# Reading a nanobody interface with a UPF0102 protein

The nanobody covers a patch of helix, strand and loop on UPF0102 protein EDC28_101475, from Gammaproteobacteria, including the end of the target's chain. No binder here has been made or tested; structures and binding outcomes alike are predictions.

Target sequence: MLFRLFPSKTAKGRHFEQDAERWLIKQGLSAVARNVRYRGGELDLVMRDGPLWVFVEVKYRQQQGFGGAHHAISQAQQQRLWQSARRYLAQQGLNEWDCQCRFDVMIYQGNQAPLWIKGAFDA

Starting nanobody: EVQLVESGGGLVQPGGSLTLSCAASGFTRSNYMMAWYRQAPGKKRELVAFIMSKGWKQYMDSVKGRFTISRDNAKNSVYLQMNSLRAEDTAVYYCAAKRMSSIGKSWGQGTLVTVSS

Modelled complex:
Amino acid sequence: MLFRLFPSKTAKGRHFEQDAERWLIKQGLSAVARNVRYRGGELDLVMRDGPLWVFVEVKYRQQQGFGGAHHAISQAQQQRLWQSARRYLAQQGLNEWDCQCRFDVMIYQGNQAPLWIKGAFDA
Amino acid sequence: EVQLVESGGGLVQPGGSLTLSCAASGFTRSNYMMAWYRQAPGKKRELVAFIMSKGWKQYMDSVKGRFTISRDNAKNSVYLQMNSLRAEDTAVYYCAAKRMSSIGKSWGQGTLVTVSS
């Protein structure tokens, strides 16, 4: 495989988002949306687990990349994800008080199977 | 288990003001969403306002501009400042709390607000 055939980080990230969506569907979740963009933030995947809204951040890292297997989401990124989720729910005519929501992280590292971290942080 | 105790209800004339308080205990974490509901005689319990741990607020339309929800995370307390009260605001007011991912809500016992001449 030629090096030039690997997509850019954005295109590669989109590939992993699609793979994560399929993987989570196999785990019983329903897909709702991908790449929902707002000013100052983005939701990679919006999924449902019955009544639960699941917002999934997809992280990709090369086998020997910096950060190792670190799963932490910075406070700034948590705030951006939360604000994006609130906007998404509002566009559906919902508010976060009347919903059940969870933030998950899917981690792809090298060629390993993805790691699914449920409830990676609280709002 | 989260426990919620409301206070500050009473009888007030139209146009008057009251401040409701809700003291919470039993939190293992400070990341609860908190809200005020009310239930008028013969009506369903309805959400009045909610507030996130980071201060984001939302109000039902009929109380916007008159009511203010606030919280003091150090005291695990939420407040409802009610101004320009009307007869239609007469209800039992309930404090509620939930975690964002939780199915259920914890409820207080309620405090009665009566707006009458």
């Amino acid at each position: 495989m030629l090096f030039r055939l690997f997509p850019s980080k954005t295109a590669k990230g989109r590939h992993f988002e699609q793979d994560a969506e399929r993987w989570l569907i196999k785990q019983g979740l329903s897909a709702v949306a991908r790449n929902v963009r707002y000013r100052g933030g983005e939701l990679d995947l919006v999924m449902r687990d019955g009544p639960l809204w699941v917002f999934v951040e997809v992280k990709y890292r090369q086998q020997q990349g910096f950060g190792g297997a670190h799963h932490a989401i910075s406070q700034a990124q948590q705030q951006r994800l939360w604000q994006s989720a609130r906007r998404y729910l509002a566009q559906q005519g919902l508010n976060e008080w009347d919903c059940q929501c969870r933030f998950d992280v899917m981690i792809y590292q090298g060629n390993q199977a993805p790691l699914w971290i449920k409830g990676a942080f609280d709002a | 288990e989260v426990q919620l105790v409301e206070s500050g209800g009473g009888l007030v004339q139209p146009g008057g003001s009251l401040t409701l308080s809700c003291a919470a205990s039993g939190f293992t974490r400070s990341n609860y969403m908190m809200a005020w509901y009310r239930q008028a005689p013969g009506k369903k319990r309805e959400l009045v306002a909610f507030i996130m741990s980071k201060g984001w607020k939302q109000y039902m339309d009929s109380v916007k501009g008159r009511f203010t929800i606030s919280r003091d995370n150090a005291k695990n307390s939420v407040y409802l400042q009610m101004n320009s009260l009307r007869a239609e605001d007469t209800a039992v007011y309930y404090c509620a709390a939930k975690r964002m991912s939780s199915i259920g809500k914890s409820w207080g016992q309620g405090t009665l607000v009566t707006v009458s001449s």

Numbering runs sequentially along each chain, without an antibody scheme. Replacements lie in the binder's recognition loops, CDR1 to CDR3. Each mutant is built from and compared with the best design so far, and replacements carry forward only where stated.

## 1. Ser101Thr

In CDR3, Ser101 shares a backbone hydrogen bond with target Cys101. What does threonine do here?

Result: The mutant is more likely to bind, by the model, and is kept. Thr101 bonds through backbone to target Gln100 and meets target Leu52 and Arg102, so its extra methyl group probably improves packing.

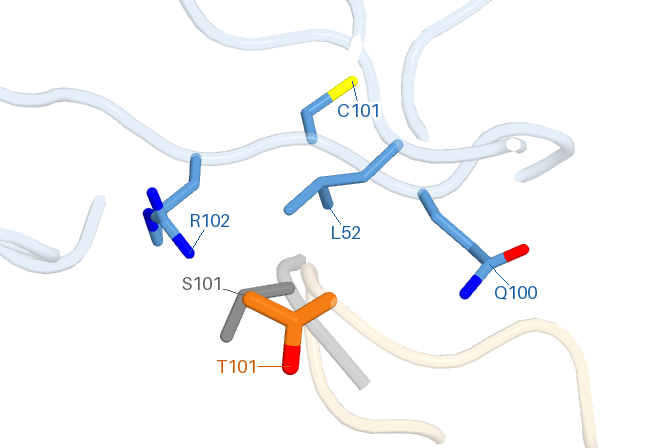
Ser101Thr, old side chain gray and new orange, with target Leu52, Gln100, Cys101 and Arg102 in blue. The close-ups each come from a single predicted structure, whose polar contacts are dashed; the discussion ignores those that don't recur across predictions.

## 2. Met52Asn/Trp56Phe

In CDR2, Met52 touches target Trp82, Glu96 and Ala123, while Trp56 covers target Gln78, Gln79, Trp82 and Ala123. How do asparagine and phenylalanine compare?

Result: The model makes binding less likely. Asn52 retains only target Trp82, and Phe56 shifts to target Arg86. The smaller pair seems to cover the helix less fully.

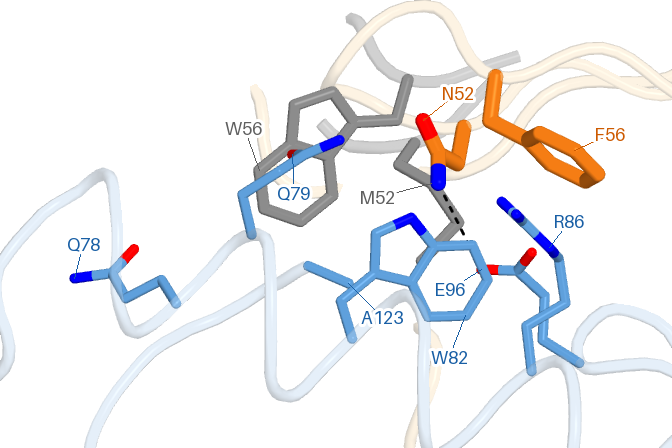
Met52Asn/Trp56Phe with target Gln78, Gln79, Trp82, Arg86, Glu96 and Ala123.

## 3. Ala35Asn/Ser102Phe

Ala35 in CDR1 rests against target Trp97; Ser102 in CDR3 grazes target Cys99 and Gln100. What if both grow?

Result: Predicted binding becomes far less likely. No reliable placement emerges, so crowding is only a guess.

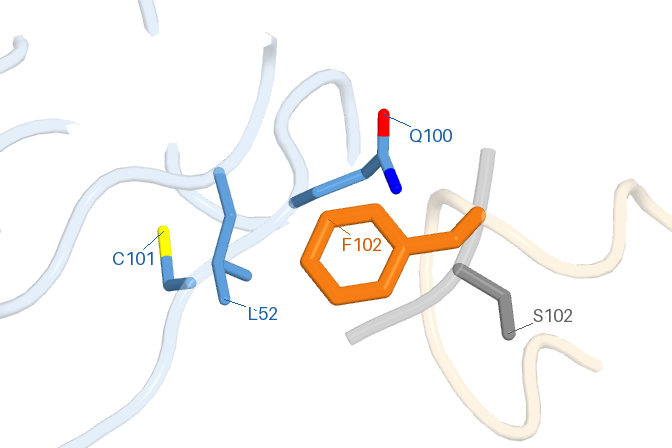
Ser102Phe, overlaid on the earlier design's pose, with target Leu52, Gln100 and Cys101.

## 4. Arg29Met

Arg29 in CDR1 forms a salt bridge with target Asp122. What follows from removing its charge?

Result: The modelled chance of binding is about the same. Met29 makes no lasting contact, suggesting that the bridge contributes little.

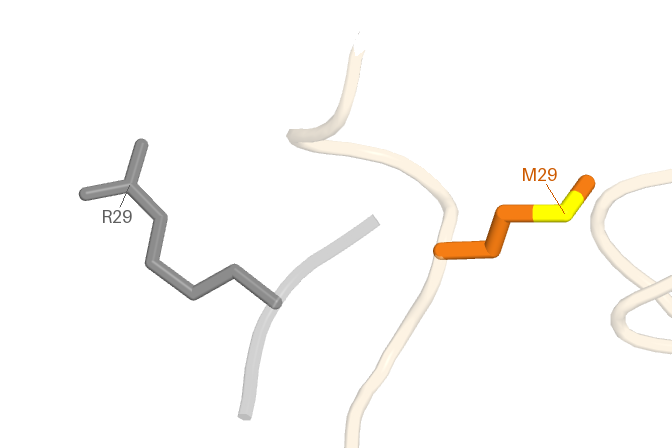
Arg29Met, with the old binder overlaid on the new pose and no target residue near enough to draw.

## 5. Thr101Ile

Thr101 meets target Leu52 and Arg102 and bonds through backbone to target Gln100. How does isoleucine fare?

Result: Binding is about as likely as before, by the model. Ile101 preserves these contacts, so the hydroxyl appears dispensable.

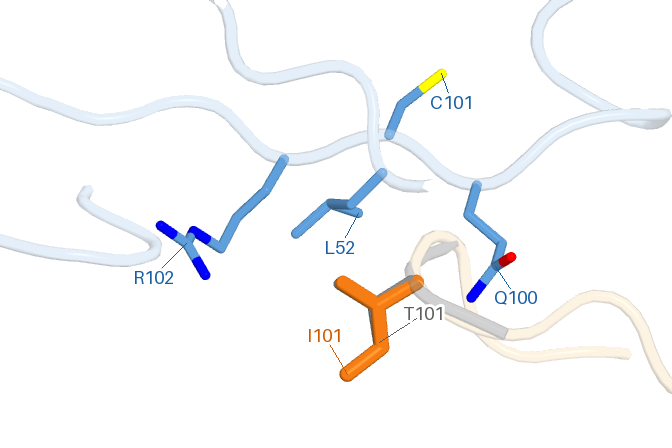
Thr101Ile with target Leu52, Gln100, Cys101 and Arg102.

## 6. Asn31Asp/Phe50Tyr

Asn31 in CDR1 touches target Asp122; Phe50 in CDR2 lies against target Glu96 and Trp97. What do an added charge and hydroxyl change?

Result: The model finds this mutant more likely to bind, and both replacements carry forward. Tyr50 adds a hydrogen bond to target Glu96, but Asp31 puts like charge beside target Asp122, which loses its bridge to binder Arg29. These mixed changes leave the gain unexplained.

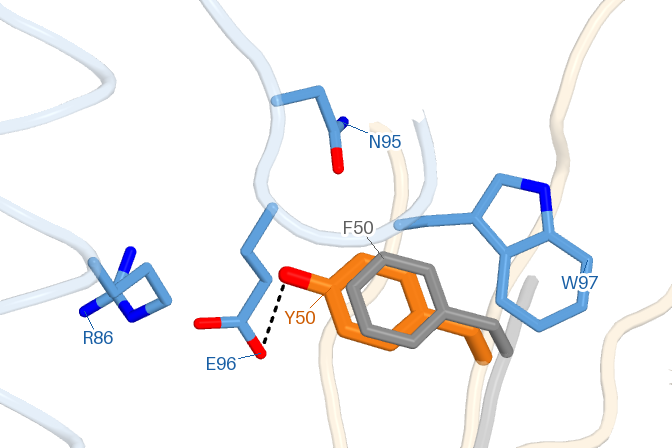
Phe50Tyr with target Arg86, Asn95, Glu96 and Trp97.

## 7. Lys54Asn/Lys105Met

Lys54 in CDR2 hydrogen-bonds to target Gln78, Asp122 and Ala123. Lys105 in CDR3 lies along target Trp97 and pairs with negatively charged target Asp98. What if both lysines become neutral residues?

Result: Binding is far less likely, by the model. Asn54 only brushes target Ala123; Met105 keeps target Trp97 but loses the salt bridge. Either loss could be responsible.

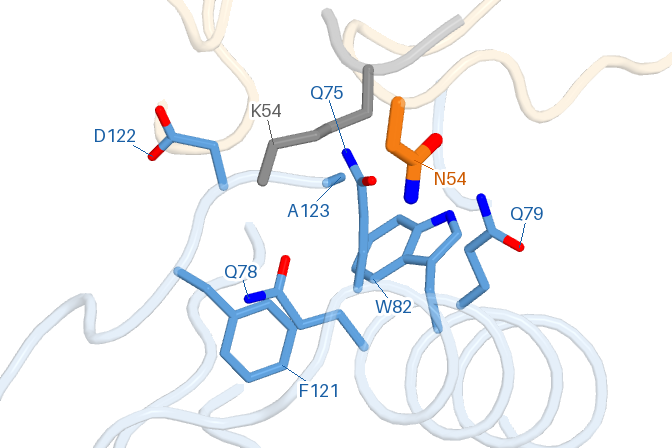
Lys54Asn with target residues including Gln78, Asp122 and Ala123.

## 8. Ile103Val

Ile103 in CDR3 leans on target Gln100. Does one carbon fewer matter?

Result: The predicted likelihood of binding hardly moves. Val103 makes the same contact, so that carbon seems unnecessary.

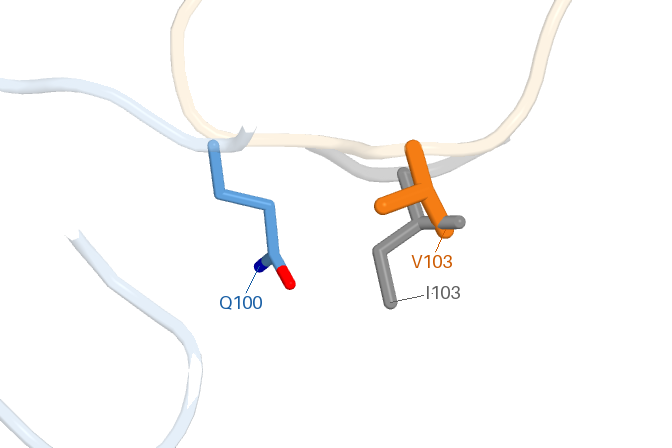
Ile103Val with target Gln100.

## 9. Met52Val/Lys105Tyr

Met52 reaches target Trp82, Glu96 and Ala123, and Lys105 engages target Trp97 and Asp98. How do valine and tyrosine serve?

Result: This mutant is far less likely to bind, by the model. Val52 retains only target Ala123. Tyr105 hydrogen-bonds to both of lysine's partners but cannot form a salt bridge. Lost reach, lost charge or both may matter.

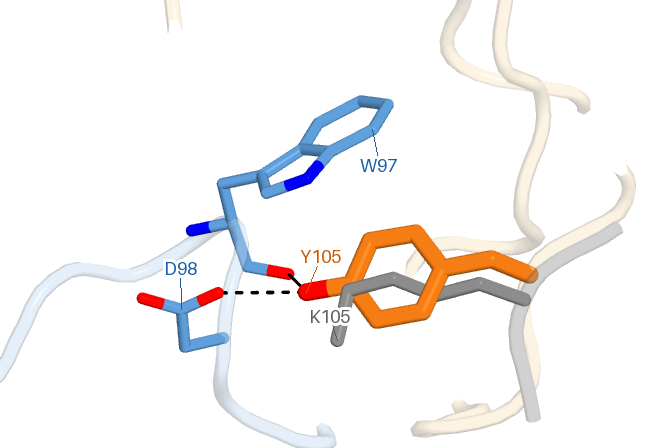
Lys105Tyr with target Trp97 and Asp98.

## 10. Asp31Ile/Lys105Thr

Asp31 sits beside target Asp122, while Lys105 contacts target Trp97 and Asp98. What happens with uncharged, branched residues at both positions?

Result: The model rates binding far less likely. It settles on no dependable arrangement, so contacts cannot separate the replacements' effects.

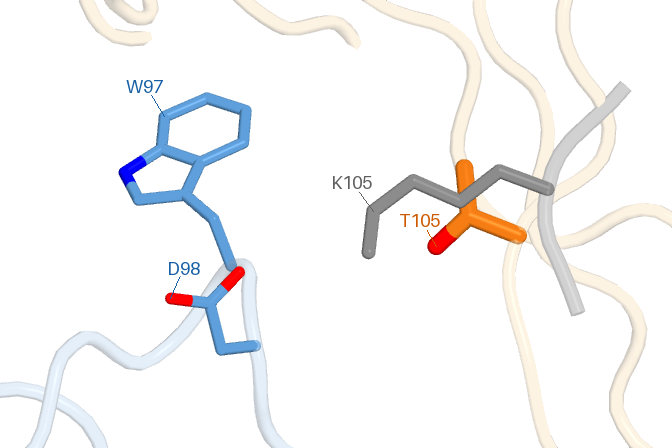
Lys105Thr with target Trp97 and Asp98.

## 11. Lys98Trp

Lys98 in CDR3 lies against target Trp97 and hydrogen-bonds to the target backbone there and at Cys99. What does an aromatic side chain do?

Result: This replacement alone makes predicted binding far less likely. The binder's placement is uncertain, but rigid tryptophan probably cannot reproduce the bonds of slender, flexible lysine.

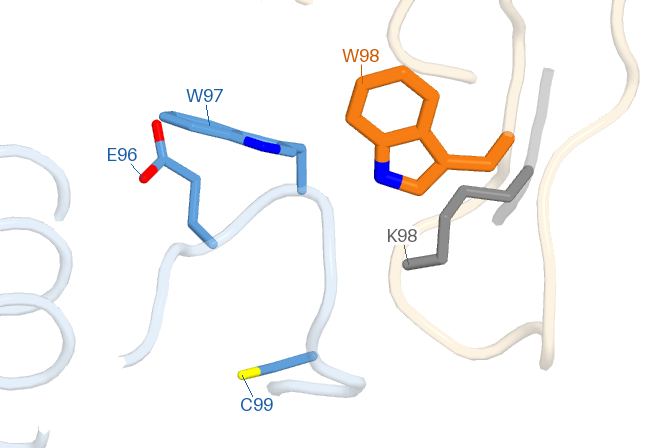
Lys98Trp with target Glu96, Trp97 and Cys99.

## 12. Gln58Tyr

Gln58 in CDR2 touches Trp82 and Arg86 on the target helix. How does tyrosine compare?

Result: By the model, the mutant is less likely to bind. Tyr58 keeps both contacts and adds a hydrogen bond to target Trp82. However, binder Leu47 and Ala96 leave target Trp97, and binder Thr101 leaves target Leu52, perhaps outweighing the local gain.

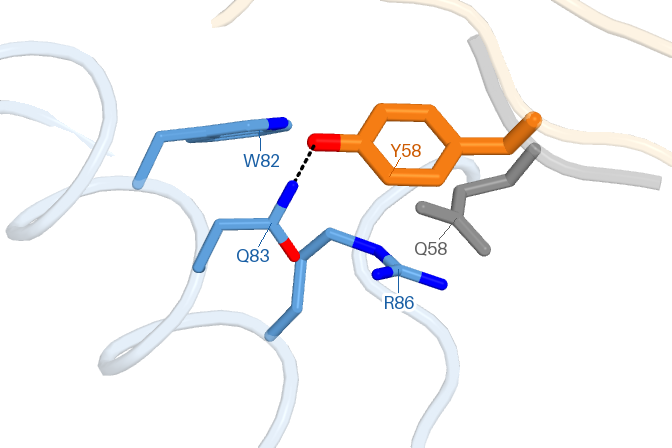
Gln58Tyr with target Trp82, Gln83 and Arg86.

## 13. Met52Trp/Trp56Met

Met52 and Trp56 both touch target Trp82 and Ala123, with Trp56 also reaching target Gln78 and Gln79. What if they trade places?

Result: The swap leaves binding less likely in the model. Trp52 preserves methionine's contacts, but Met56 touches only target Trp82 and Gln83. The broad ring may be more useful at position 56.

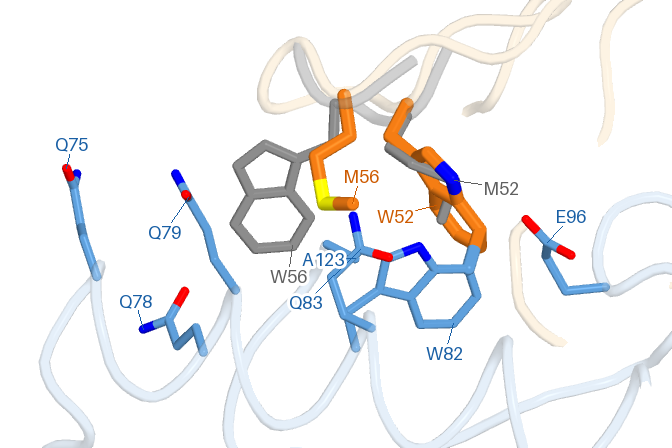
Met52Trp/Trp56Met with target residues including Gln78, Gln79, Trp82, Gln83 and Ala123.

## 14. Tyr50Ala/Ile103His

Tyr50 hydrogen-bonds to target Glu96 and touches target Trp97; Ile103 meets target Gln100. What do alanine and histidine bring?

Result: Binding is more likely, by the model, and both replacements are kept. Ala50 still touches target Trp97, and His103 target Gln100. Binder Gln58 now bonds to target Glu96 and binder Lys105 to the target's Trp97 backbone, while binder framework residues Tyr37 and Leu47 lose that tryptophan. Removing the ring may allow this resettling, though neither replacement is tried alone.

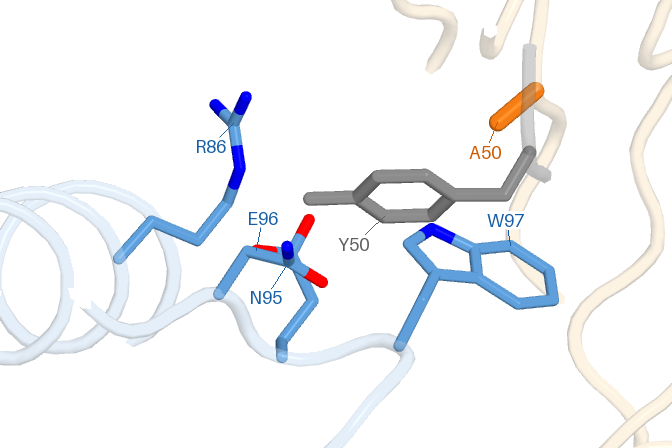
Tyr50Ala with target Arg86, Asn95, Glu96 and Trp97.

## 15. Ser102Glu/Lys105Gly

Ser102 skims target Cys99 and Gln100, and Lys105 holds target Trp97 and Asp98. How do glutamate and glycine fare?

Result: The pair is predicted to be far less likely to bind. Glu102 remains peripheral, while Gly105 scarcely reaches target Trp97 and loses lysine's bonds, a plausible cause.

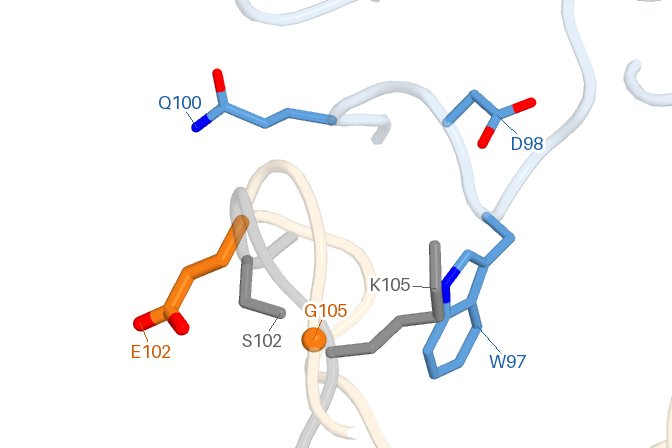
Ser102Glu/Lys105Gly with target Trp97, Asp98 and Gln100.

## 16. Asp31Leu/His103Glu

Asp31 neighbors target Asp122, and His103 rests on target Gln100. What if the negative charge moves from CDR1 to CDR3?

Result: Modelled binding is far less likely. Without a trustworthy structure of the complex, the cause stays open.

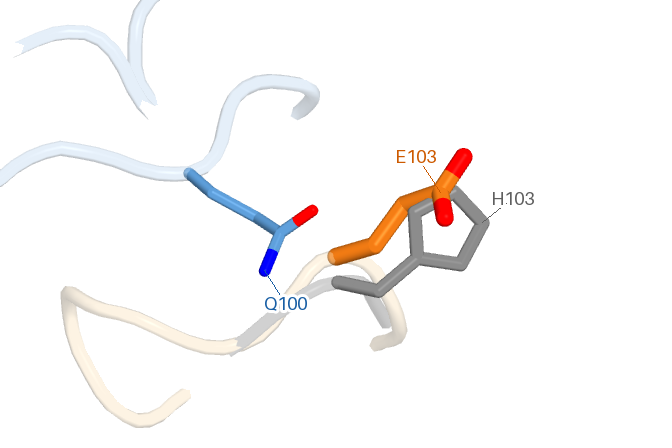
His103Glu with target Gln100.

## 17. Met100Thr/His103Gly

Met100 in CDR3 nestles among target Trp82, Cys101, Phe103 and Asp122, pairing backbones with that cysteine. His103 touches target Gln100. What if both shrink?

Result: The model judges the mutant far less likely to bind. Thr100 only grazes target Asp122, and Gly103 has no stable contact. Together they probably loosen CDR3 from the target strand.

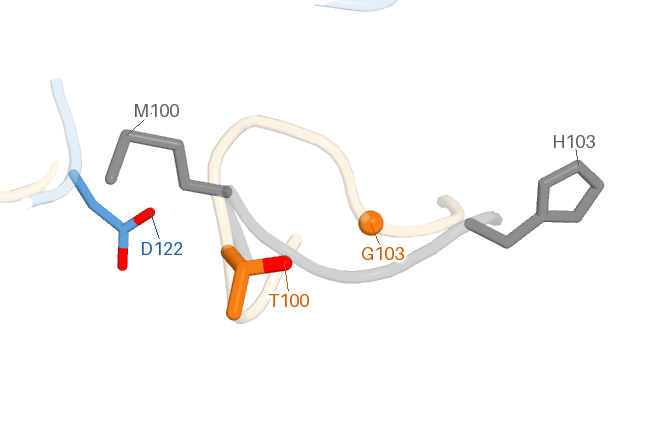
Met100Thr/His103Gly with target Asp122, the old binder overlaid on the new pose.

## What the target wants

Mutant 14 is the best overall, carrying Asn31Asp/Phe50Ala/Ser101Thr/Ile103His. By the model, it is far more likely to bind than the starting nanobody, and its predicted interface is confident.

Final sequence: EVQLVESGGGLVQPGGSLTLSCAASGFTRSDYMMAWYRQAPGKKRELVAAIMSKGWKQYMDSVKGRFTISRDNAKNSVYLQMNSLRAEDTAVYYCAAKRMTSHGKSWGQGTLVTVSS

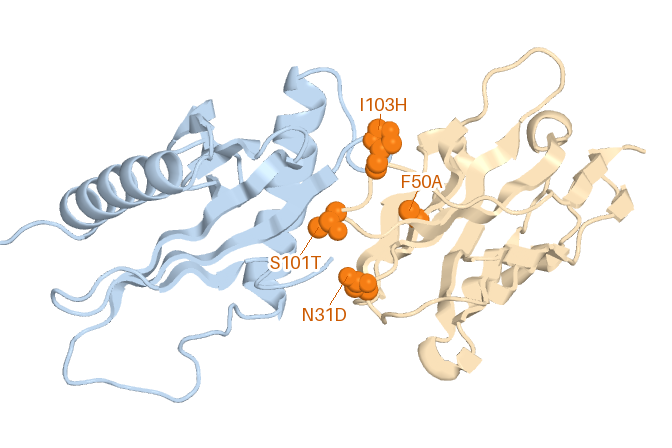
The final complex, target pale blue and binder pale orange, with side chains that differ from the start as orange spheres.

In CDR3, the predictions favor lysines at 98 and 105, whose long chains lie against target Trp97 while offering hydrogen bonds and, at 105, a salt bridge to target Asp98. They also favor methionine at 100, reaching target Trp82 and Phe103, and a branched threonine or isoleucine at 101.

In CDR2, they favor Met52 and Trp56 covering the target helix, with Lys54 and Gln58 supplying hydrogen bonds. Small alanine suits position 50 when paired with histidine at 103.

The predictions argue against tryptophan at 98 and tyrosine at 58. They also discourage replacing Lys105 or shrinking Met52, Trp56 or Met100, although that evidence comes entirely from paired replacements.